# Editing a minibinder against an Acinetobacter DUF3426 protein

The target is a DUF3426 domain-containing protein from Acinetobacter lwoffii.

Target sequence: MVYVALQVLLCPVTPQLNIDLQKINELAYLNVNNLSKSHAKITEVIVLDDKNNQLMKKDFVQYILSGNKIKFELGELKENGDLKLKIKVEDHEGYLEFPVKA

Starting binder: SQARRTFFNLVDMFEEEVAKYEDDFEAMSDDTFRALMDMFEDIIKFAAKDKFLRKEFRKVLKNSKQFRLFIKNMKGEPRMQELLKEARRVLAQ

Computed backbone of the complex, before any changes:
Amino acid sequence: MVYVALQVLLCPVTPQLNIDLQKINELAYLNVNNLSKSHAKITEVIVLDDKNNQLMKKDFVQYILSGNKIKFELGELKENGDLKLKIKVEDHEGYLEFPVKA
Amino acid sequence: SQARRTFFNLVDMFEEEVAKYEDDFEAMSDDTFRALMDMFEDIIKFAAKDKFLRKEFRKVLKNSKQFRLFIKNMKGEPRMQELLKEARRVLAQ
Repeated sequence: MVYVALQVLLCPVTPQLNIDLQKINELAYLNVNNLSKSHAKITEVIVLDDKNNQLMKKDFVQYILSGNKIKFELGELKENGDLKLKIKVEDHEGYLEFPVKA
Repeated sequence: SQARRTFFNLVDMFEEEVAKYEDDFEAMSDDTFRALMDMFEDIIKFAAKDKFLRKEFRKVLKNSKQFRLFIKNMKGEPRMQELLKEARRVLAQ
């Protein structure tokens, strides 16, 4: 099962990221493609259900260099419905937020 | 642990990126230099919190051609000098 989310950021210092969530046998992965000339550093990912209940919160450090695509493991995610991602990118105020439709 | 996975991922990413520029460091963009300096700083911070990672970091600094090459090329930079001082402090613990 593949969840697809797209966020386009127009801030000059914030990279444009194409993000999708992939789930294989209840194990969630985040696929991130950095579409900009600036590297990105992801420090936190929160997964919410459609009622805003937190299903998962992961703190880590993941660099995505300019023009690179990476896949990294988030962990076990049993929920199968619609989701929301909140992603913290260093040097970007607040969370990047986007829906993830089942 | 996740901290240990993060440390080794950072080391691997650092080494893979530096390897692309072994013969032409001038081809490296300013953004890539900043990312690699930030990665080096994060590697030091993770090593500071875990005795096992301090031992692994010492091995990386001793054995990694990519770390040695990057440090050699950047040793005139004030930020690199600060990071090396912090690395020595961490490894002395």

Nothing here is measured: every structure and every change in binding is a model's prediction.

Variant 1. Glu17Phe + Asp31Tyr edits the starting binder, our first baseline. Glu17, on helix 1, rests against target Leu65; Asp31, on helix 2, touches target Ser38 and hydrogen-bonds to the backbone and side chain of target His39. With these edits in place, predicted binding is far weaker. No reliable binding geometry emerges, perhaps because tyrosine cannot reproduce aspartate's hydrogen bonds.

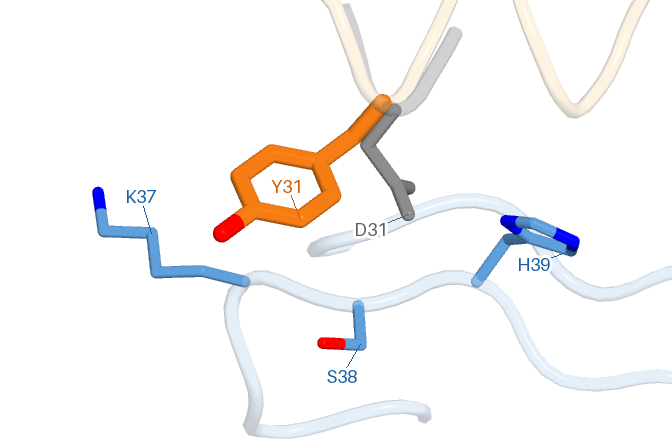
Asp31Tyr overlaid on the baseline pose near target Lys37, Ser38 and His39, with the old side chain gray, the new one orange and target residues blue. Throughout, dashed lines are the polar contacts of just the one model drawn; the discussion ignores those that don't recur across predictions.

Variant 2. Asn9Ile + Glu17Phe + Asp42Trp alters the contact with target Leu65 and replaces Asn9, which grazes target Val61 and Gln62. Asp42 forms a salt bridge with target Lys41 and a hydrogen bond with target Tyr63. This variant is expected to lose much of its affinity. Its placement is uncertain, but tryptophan cannot form the salt bridge, a likely cost.

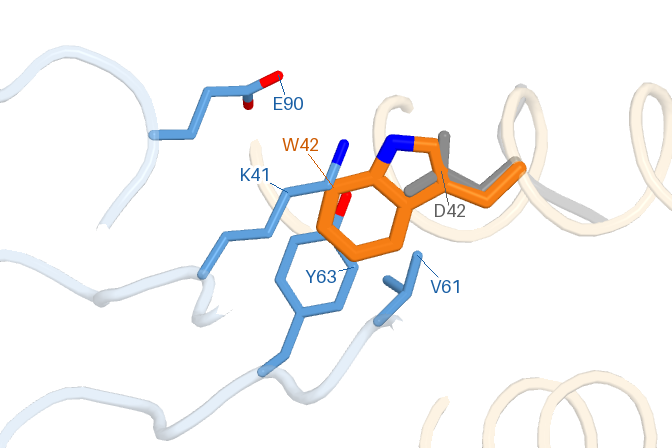
Asp42Trp overlaid on the baseline pose near target Lys41, Val61, Tyr63 and Glu90.

Variant 3. Asp42Tyr + Phe46Ile changes the partner of target Lys41 and a ring lying against target Val61. Computed affinity decreases sharply. Binder Tyr42 now leans on Val61 without aspartate's polar bonds, and Ile46 makes no lasting contact. The new packing apparently cannot repay these losses.

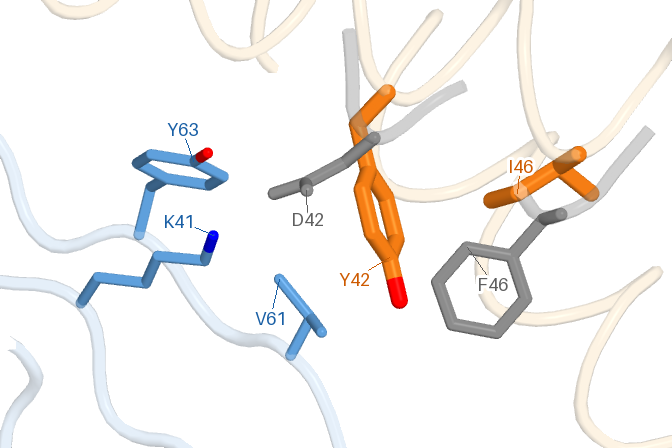
Asp42Tyr + Phe46Ile beside target Lys41, Val61 and Tyr63.

Variant 4. Asp31Glu + Asp38Val + Met39Tyr lengthens the partner of target His39 and replaces two residues touching target Tyr63. Asp38 also makes a backbone hydrogen bond to that tyrosine, while Met39 reaches target Leu65. The edits are predicted to render the binder far less potent. No dependable pose is found, so the cause is unclear, though keeping the charge at position 31 is not enough here.

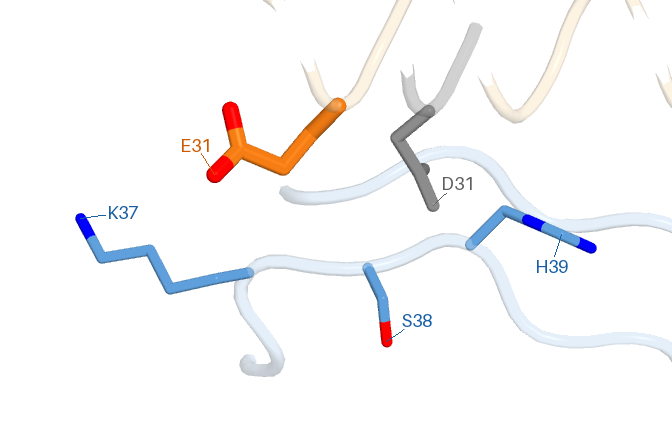
Asp31Glu beside target Lys37, Ser38 and His39.

Variant 5. Gln2His + Glu17Lys + Asp31Gln replaces Gln2, which hydrogen-bonds to the backbone of target Asp59, and the partners of target Leu65 and His39. With these edits, modelled binding is much weaker than the baseline's. The pose is unresolved; glutamine, longer than aspartate and neutral, may suit His39 poorly.

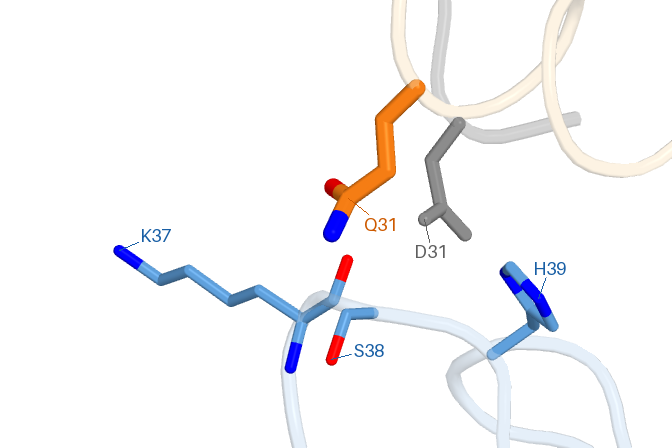
Asp31Gln beside target Lys37, Ser38 and His39.

Variant 6. Thr6Trp + Asn9Leu + Met39Trp changes two helix 1 residues beside target Val61 and the methionine against target Tyr63 and Leu65. The variant is predicted to lose affinity heavily. The model cannot place it with confidence; two tryptophans may simply be too bulky.

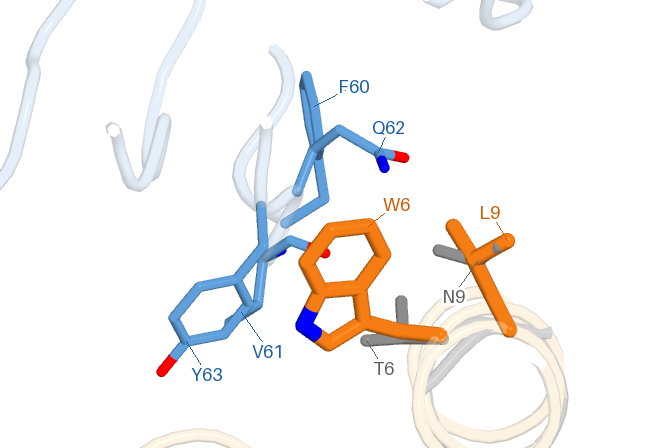
Thr6Trp + Asn9Leu overlaid on the baseline pose near target Phe60, Val61, Gln62 and Tyr63.

Variant 7. Asp31Gln + Met39Trp revisits residues touching target His39 and Tyr63, respectively. Predicted affinity falls steeply, and no trustworthy complex forms. Lost hydrogen bonds or crowding could be responsible, but neither edit is tested alone.

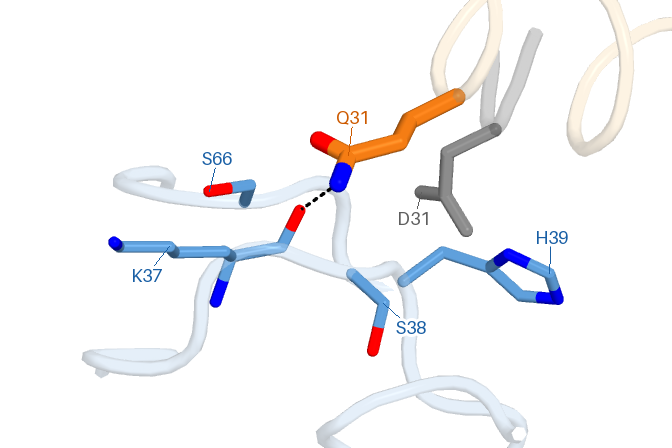
Asp31Gln beside target Lys37, Ser38, His39 and Ser66.

Variant 8. Asn9Glu + Asp42Ala adds a charge near target Val61 and Gln62 and removes the carboxylate bonded to target Lys41 and Tyr63. With this pair in place, computed binding is far weaker. The geometry is uncertain, but alanine can make neither side-chain bond, which probably contributes.

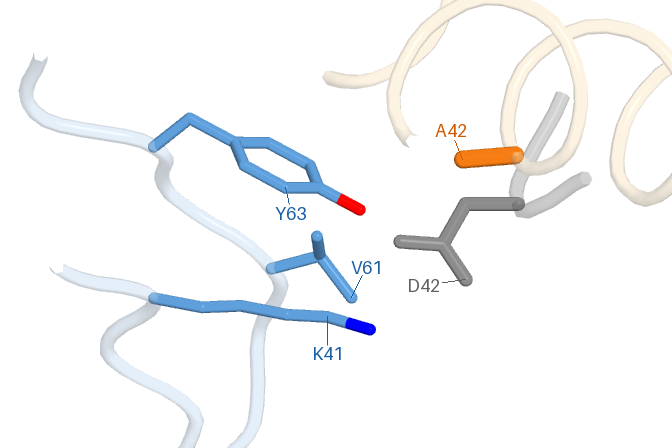
Asp42Ala beside target Lys41, Val61 and Tyr63.

Variant 9. Gln2Leu + Asp42Glu removes the amide bonded to target Asp59 and lengthens the acid facing target Lys41 and Tyr63. The variant is expected to lose affinity, though less severely than the earlier ones. Glu42 keeps both polar bonds and lies against Tyr63, Leu2 only brushes Asp59, and binder Phe46 leaves target Val61. The preserved salt bridge may limit the damage.

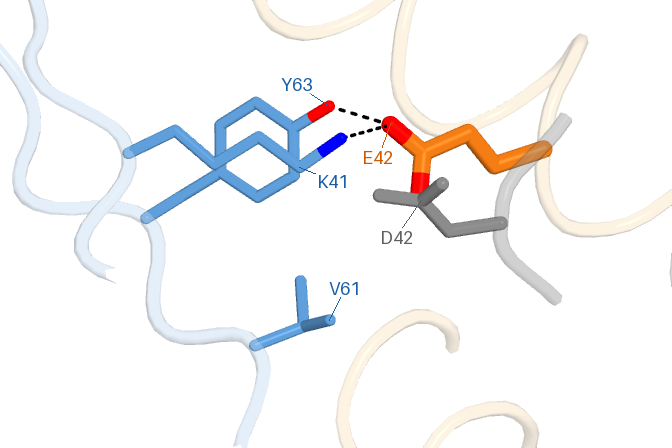
Asp42Glu beside target Lys41, Val61 and Tyr63.

Variant 10. Leu10Phe + Met13His + Ala35Val changes two nonpolar residues against target Tyr63 and the alanine against target His39. The model suggests a much less potent binder, with no settled pose. The new shapes may fit poorly around those two rings.

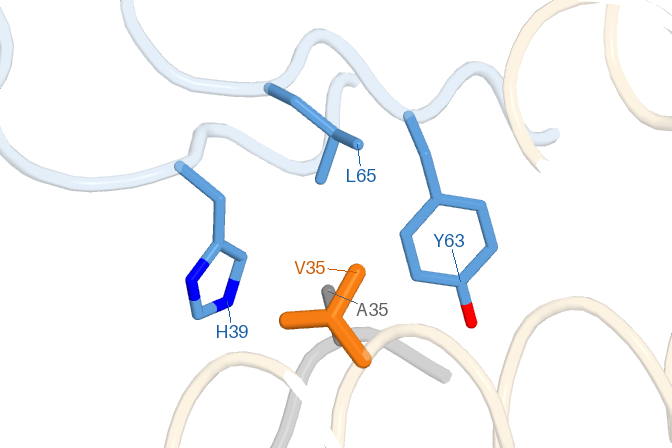
Ala35Val beside target His39, Tyr63 and Leu65.

Variant 11. Glu17Ile + Ala35Ile replaces residues touching target Leu65 and His39. With both isoleucines in place, predicted binding is far weaker. Each keeps its partner, and binder Gln2 gains contact with target Phe60, but the unedited Asp31 loses its contact with target Ser38 and its hydrogen bonds to His39. Bulk at position 35 plausibly displaces Asp31, one helical turn away: an edit can keep its own contact while spoiling a neighbor's.

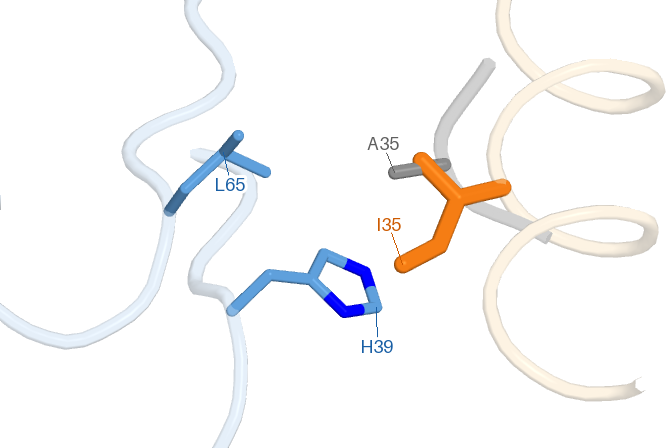
Ala35Ile beside target His39 and Leu65.

Variant 12. Leu10Phe + Glu17Asp + Asp31Trp alters the partners of target Tyr63, Leu65 and His39, respectively. The variant is predicted to suffer a large loss of affinity. Its contacts cannot be assigned reliably, although a large ring seems a poor substitute for Asp31's compact carboxylate.

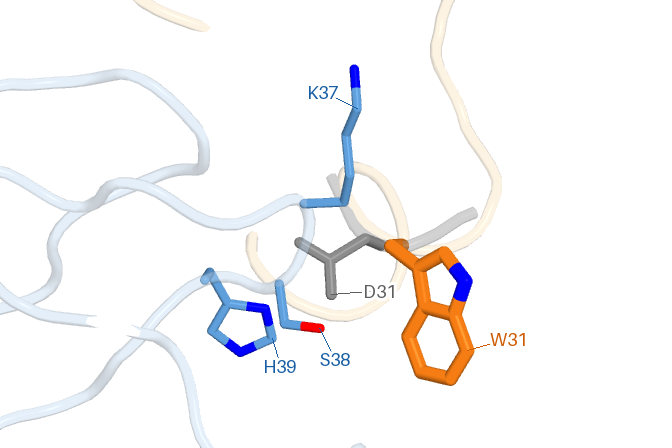
Asp31Trp overlaid on the baseline pose near target Lys37, Ser38 and His39.

Variant 13. Gln2Met + Leu10Asp replaces the glutamine bonded to target Asp59 and the leucine against target Tyr63. Modelled affinity decreases greatly. Met2 trades the hydrogen bond for contact with target Phe60, Asp10 still touches Tyr63, and binder Phe46 loses target Val61. Putting a charge in leucine's nonpolar setting is probably costly, because it must shed water.

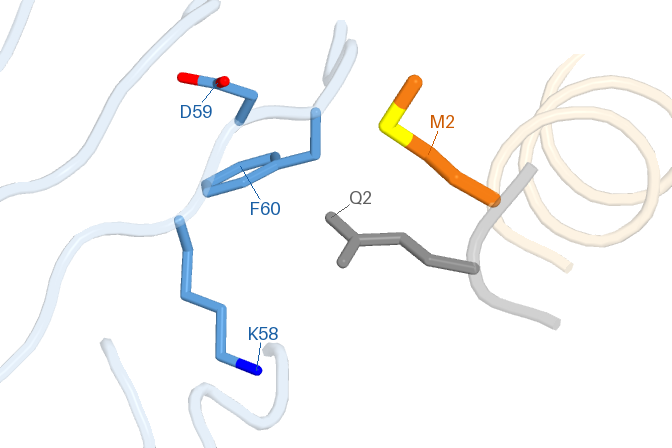
Gln2Met beside target Lys58, Asp59 and Phe60.

Variant 14. Gln2Asp + Ala35Phe + Asp42Glu changes the partners of target Asp59, His39 and Lys41, respectively. These edits are expected to leave the binder far less potent. No convincing pose emerges; repulsion from Asp59 and crowding at His39 are both plausible.

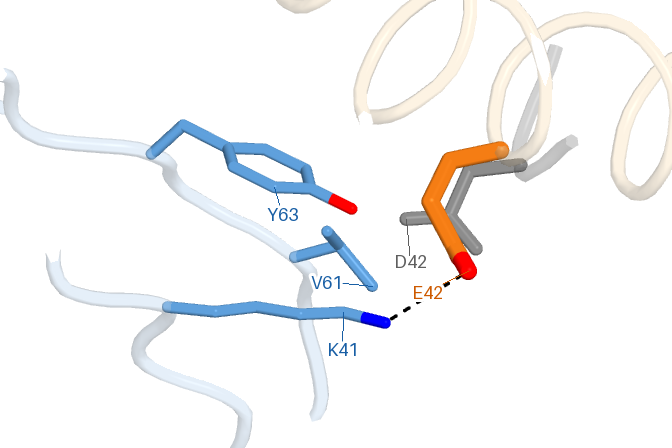
Asp42Glu beside target Lys41, Val61 and Tyr63.

Variant 15. Leu10Ala + Asp31Ser shortens side chains that meet target Tyr63 and His39. With these edits, computed binding is much weaker than the baseline's. The binder's position is uncertain, and the smaller residues may fail to reach their partners.

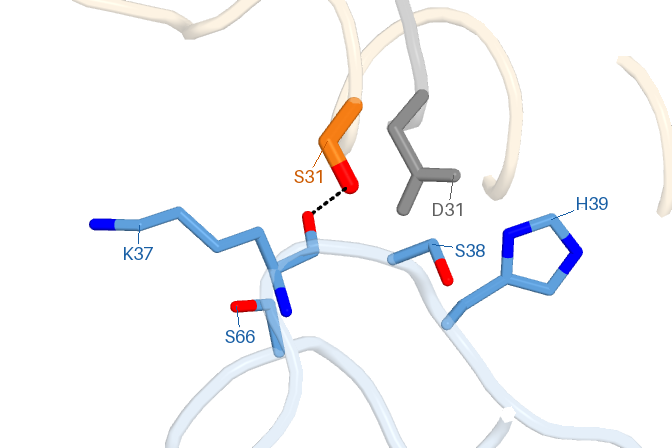
Asp31Ser beside target Lys37, Ser38, His39 and Ser66.

Variant 16. Gln2His + Glu17Val + Asp30Pro changes the partners of target Asp59 and Leu65, plus Asp30, which has no persistent target contact. The variant is predicted to gain affinity, and all three edits pass into a new baseline. His2 rests against Asp59 without the hydrogen bond, Val17 meets Leu65, and Pro30 stays off the target. Valine may suit the nonpolar leucine, and proline may steady the early part of helix 2, but no edit can be credited alone. His2 and the similar Ile17 appear in variants 5 and 11, where disturbing Asp31 may mask any benefit.

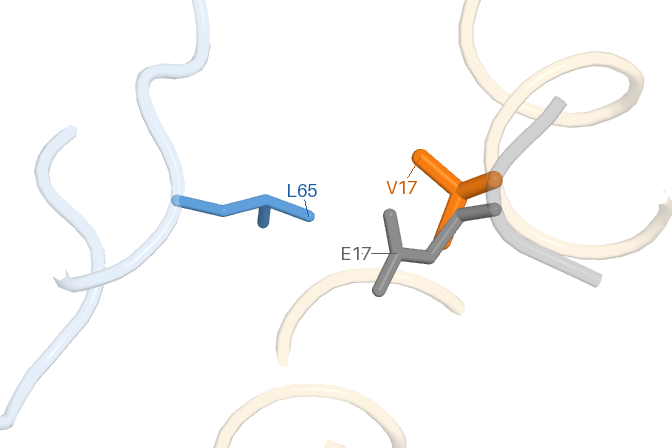
Glu17Val beside target Leu65.

Variant 17. Phe14Leu + Asp38Gly edits this new baseline. Phe14 has no stable target contact; Asp38 touches target Tyr63 and makes a backbone hydrogen bond to it. Predicted affinity increases, and both edits are kept. Leu14 remains off the target, Gly38 retains the backbone bond, and binder Met39 gains its own to Tyr63. Binder His2 now bonds to the backbone of target Asp59 and touches target Phe60. Glycine may allow a closer approach than aspartate or variant 4's valine. It also removes a negative charge that lies near target Glu90 in the starting design, though Leu14 could contribute by adjusting the binder's own packing.

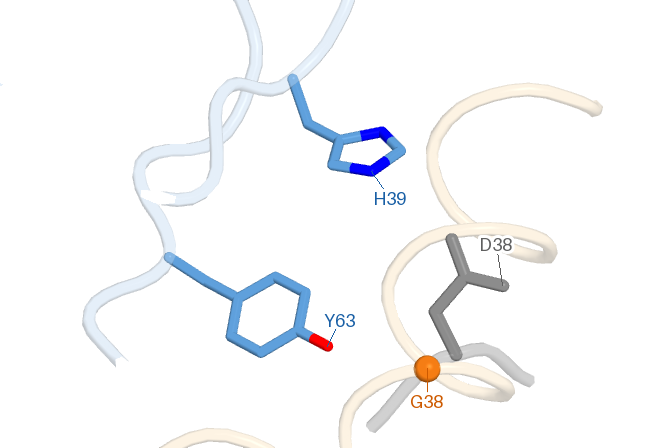
Asp38Gly beside target His39 and Tyr63.

The best design is variant 17, carrying Gln2His + Phe14Leu + Glu17Val + Asp30Pro + Asp38Gly. Its interface is confidently modelled, and its predicted binding is far better than the starting binder's.

Final sequence: SHARRTFFNLVDMLEEVVAKYEDDFEAMSPDTFRALMGMFEDIIKFAAKDKFLRKEFRKVLKNSKQFRLFIKNMKGEPRMQELLKEARRVLAQ

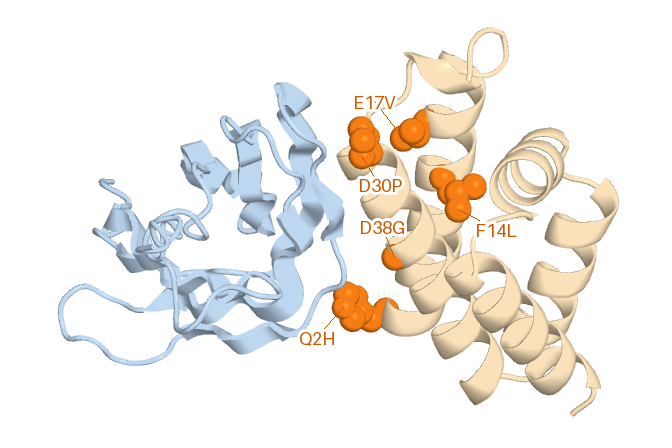
The final complex, with the target pale blue, the binder pale orange and side chains that differ from the start as orange spheres.

The predictions favor a binder with two short acidic anchors: Asp31 for target Ser38 and His39, and Asp42 for target Lys41 and Tyr63. Every variant replacing either fares worse, even with glutamate, although always alongside other edits. Between the anchors, small residues are favored: alanine at 35 against target His39, and glycine at 38, where binder residues 38 and 39 make backbone hydrogen bonds to target Tyr63.

The target's Val61, Tyr63 and Leu65 are best covered by the binder's largely nonpolar Thr6, Leu10, Met13, Val17, Met39 and Phe46, with His2 reaching target Asp59 and Phe60. Leu14 and Pro30 accompany the predicted gains from outside the interface. With the caution that no edit is isolated, the predictions argue against enlarging binder position 35, adding aromatic bulk at 6, 10, 17 or 39, and shrinking or charging position 10.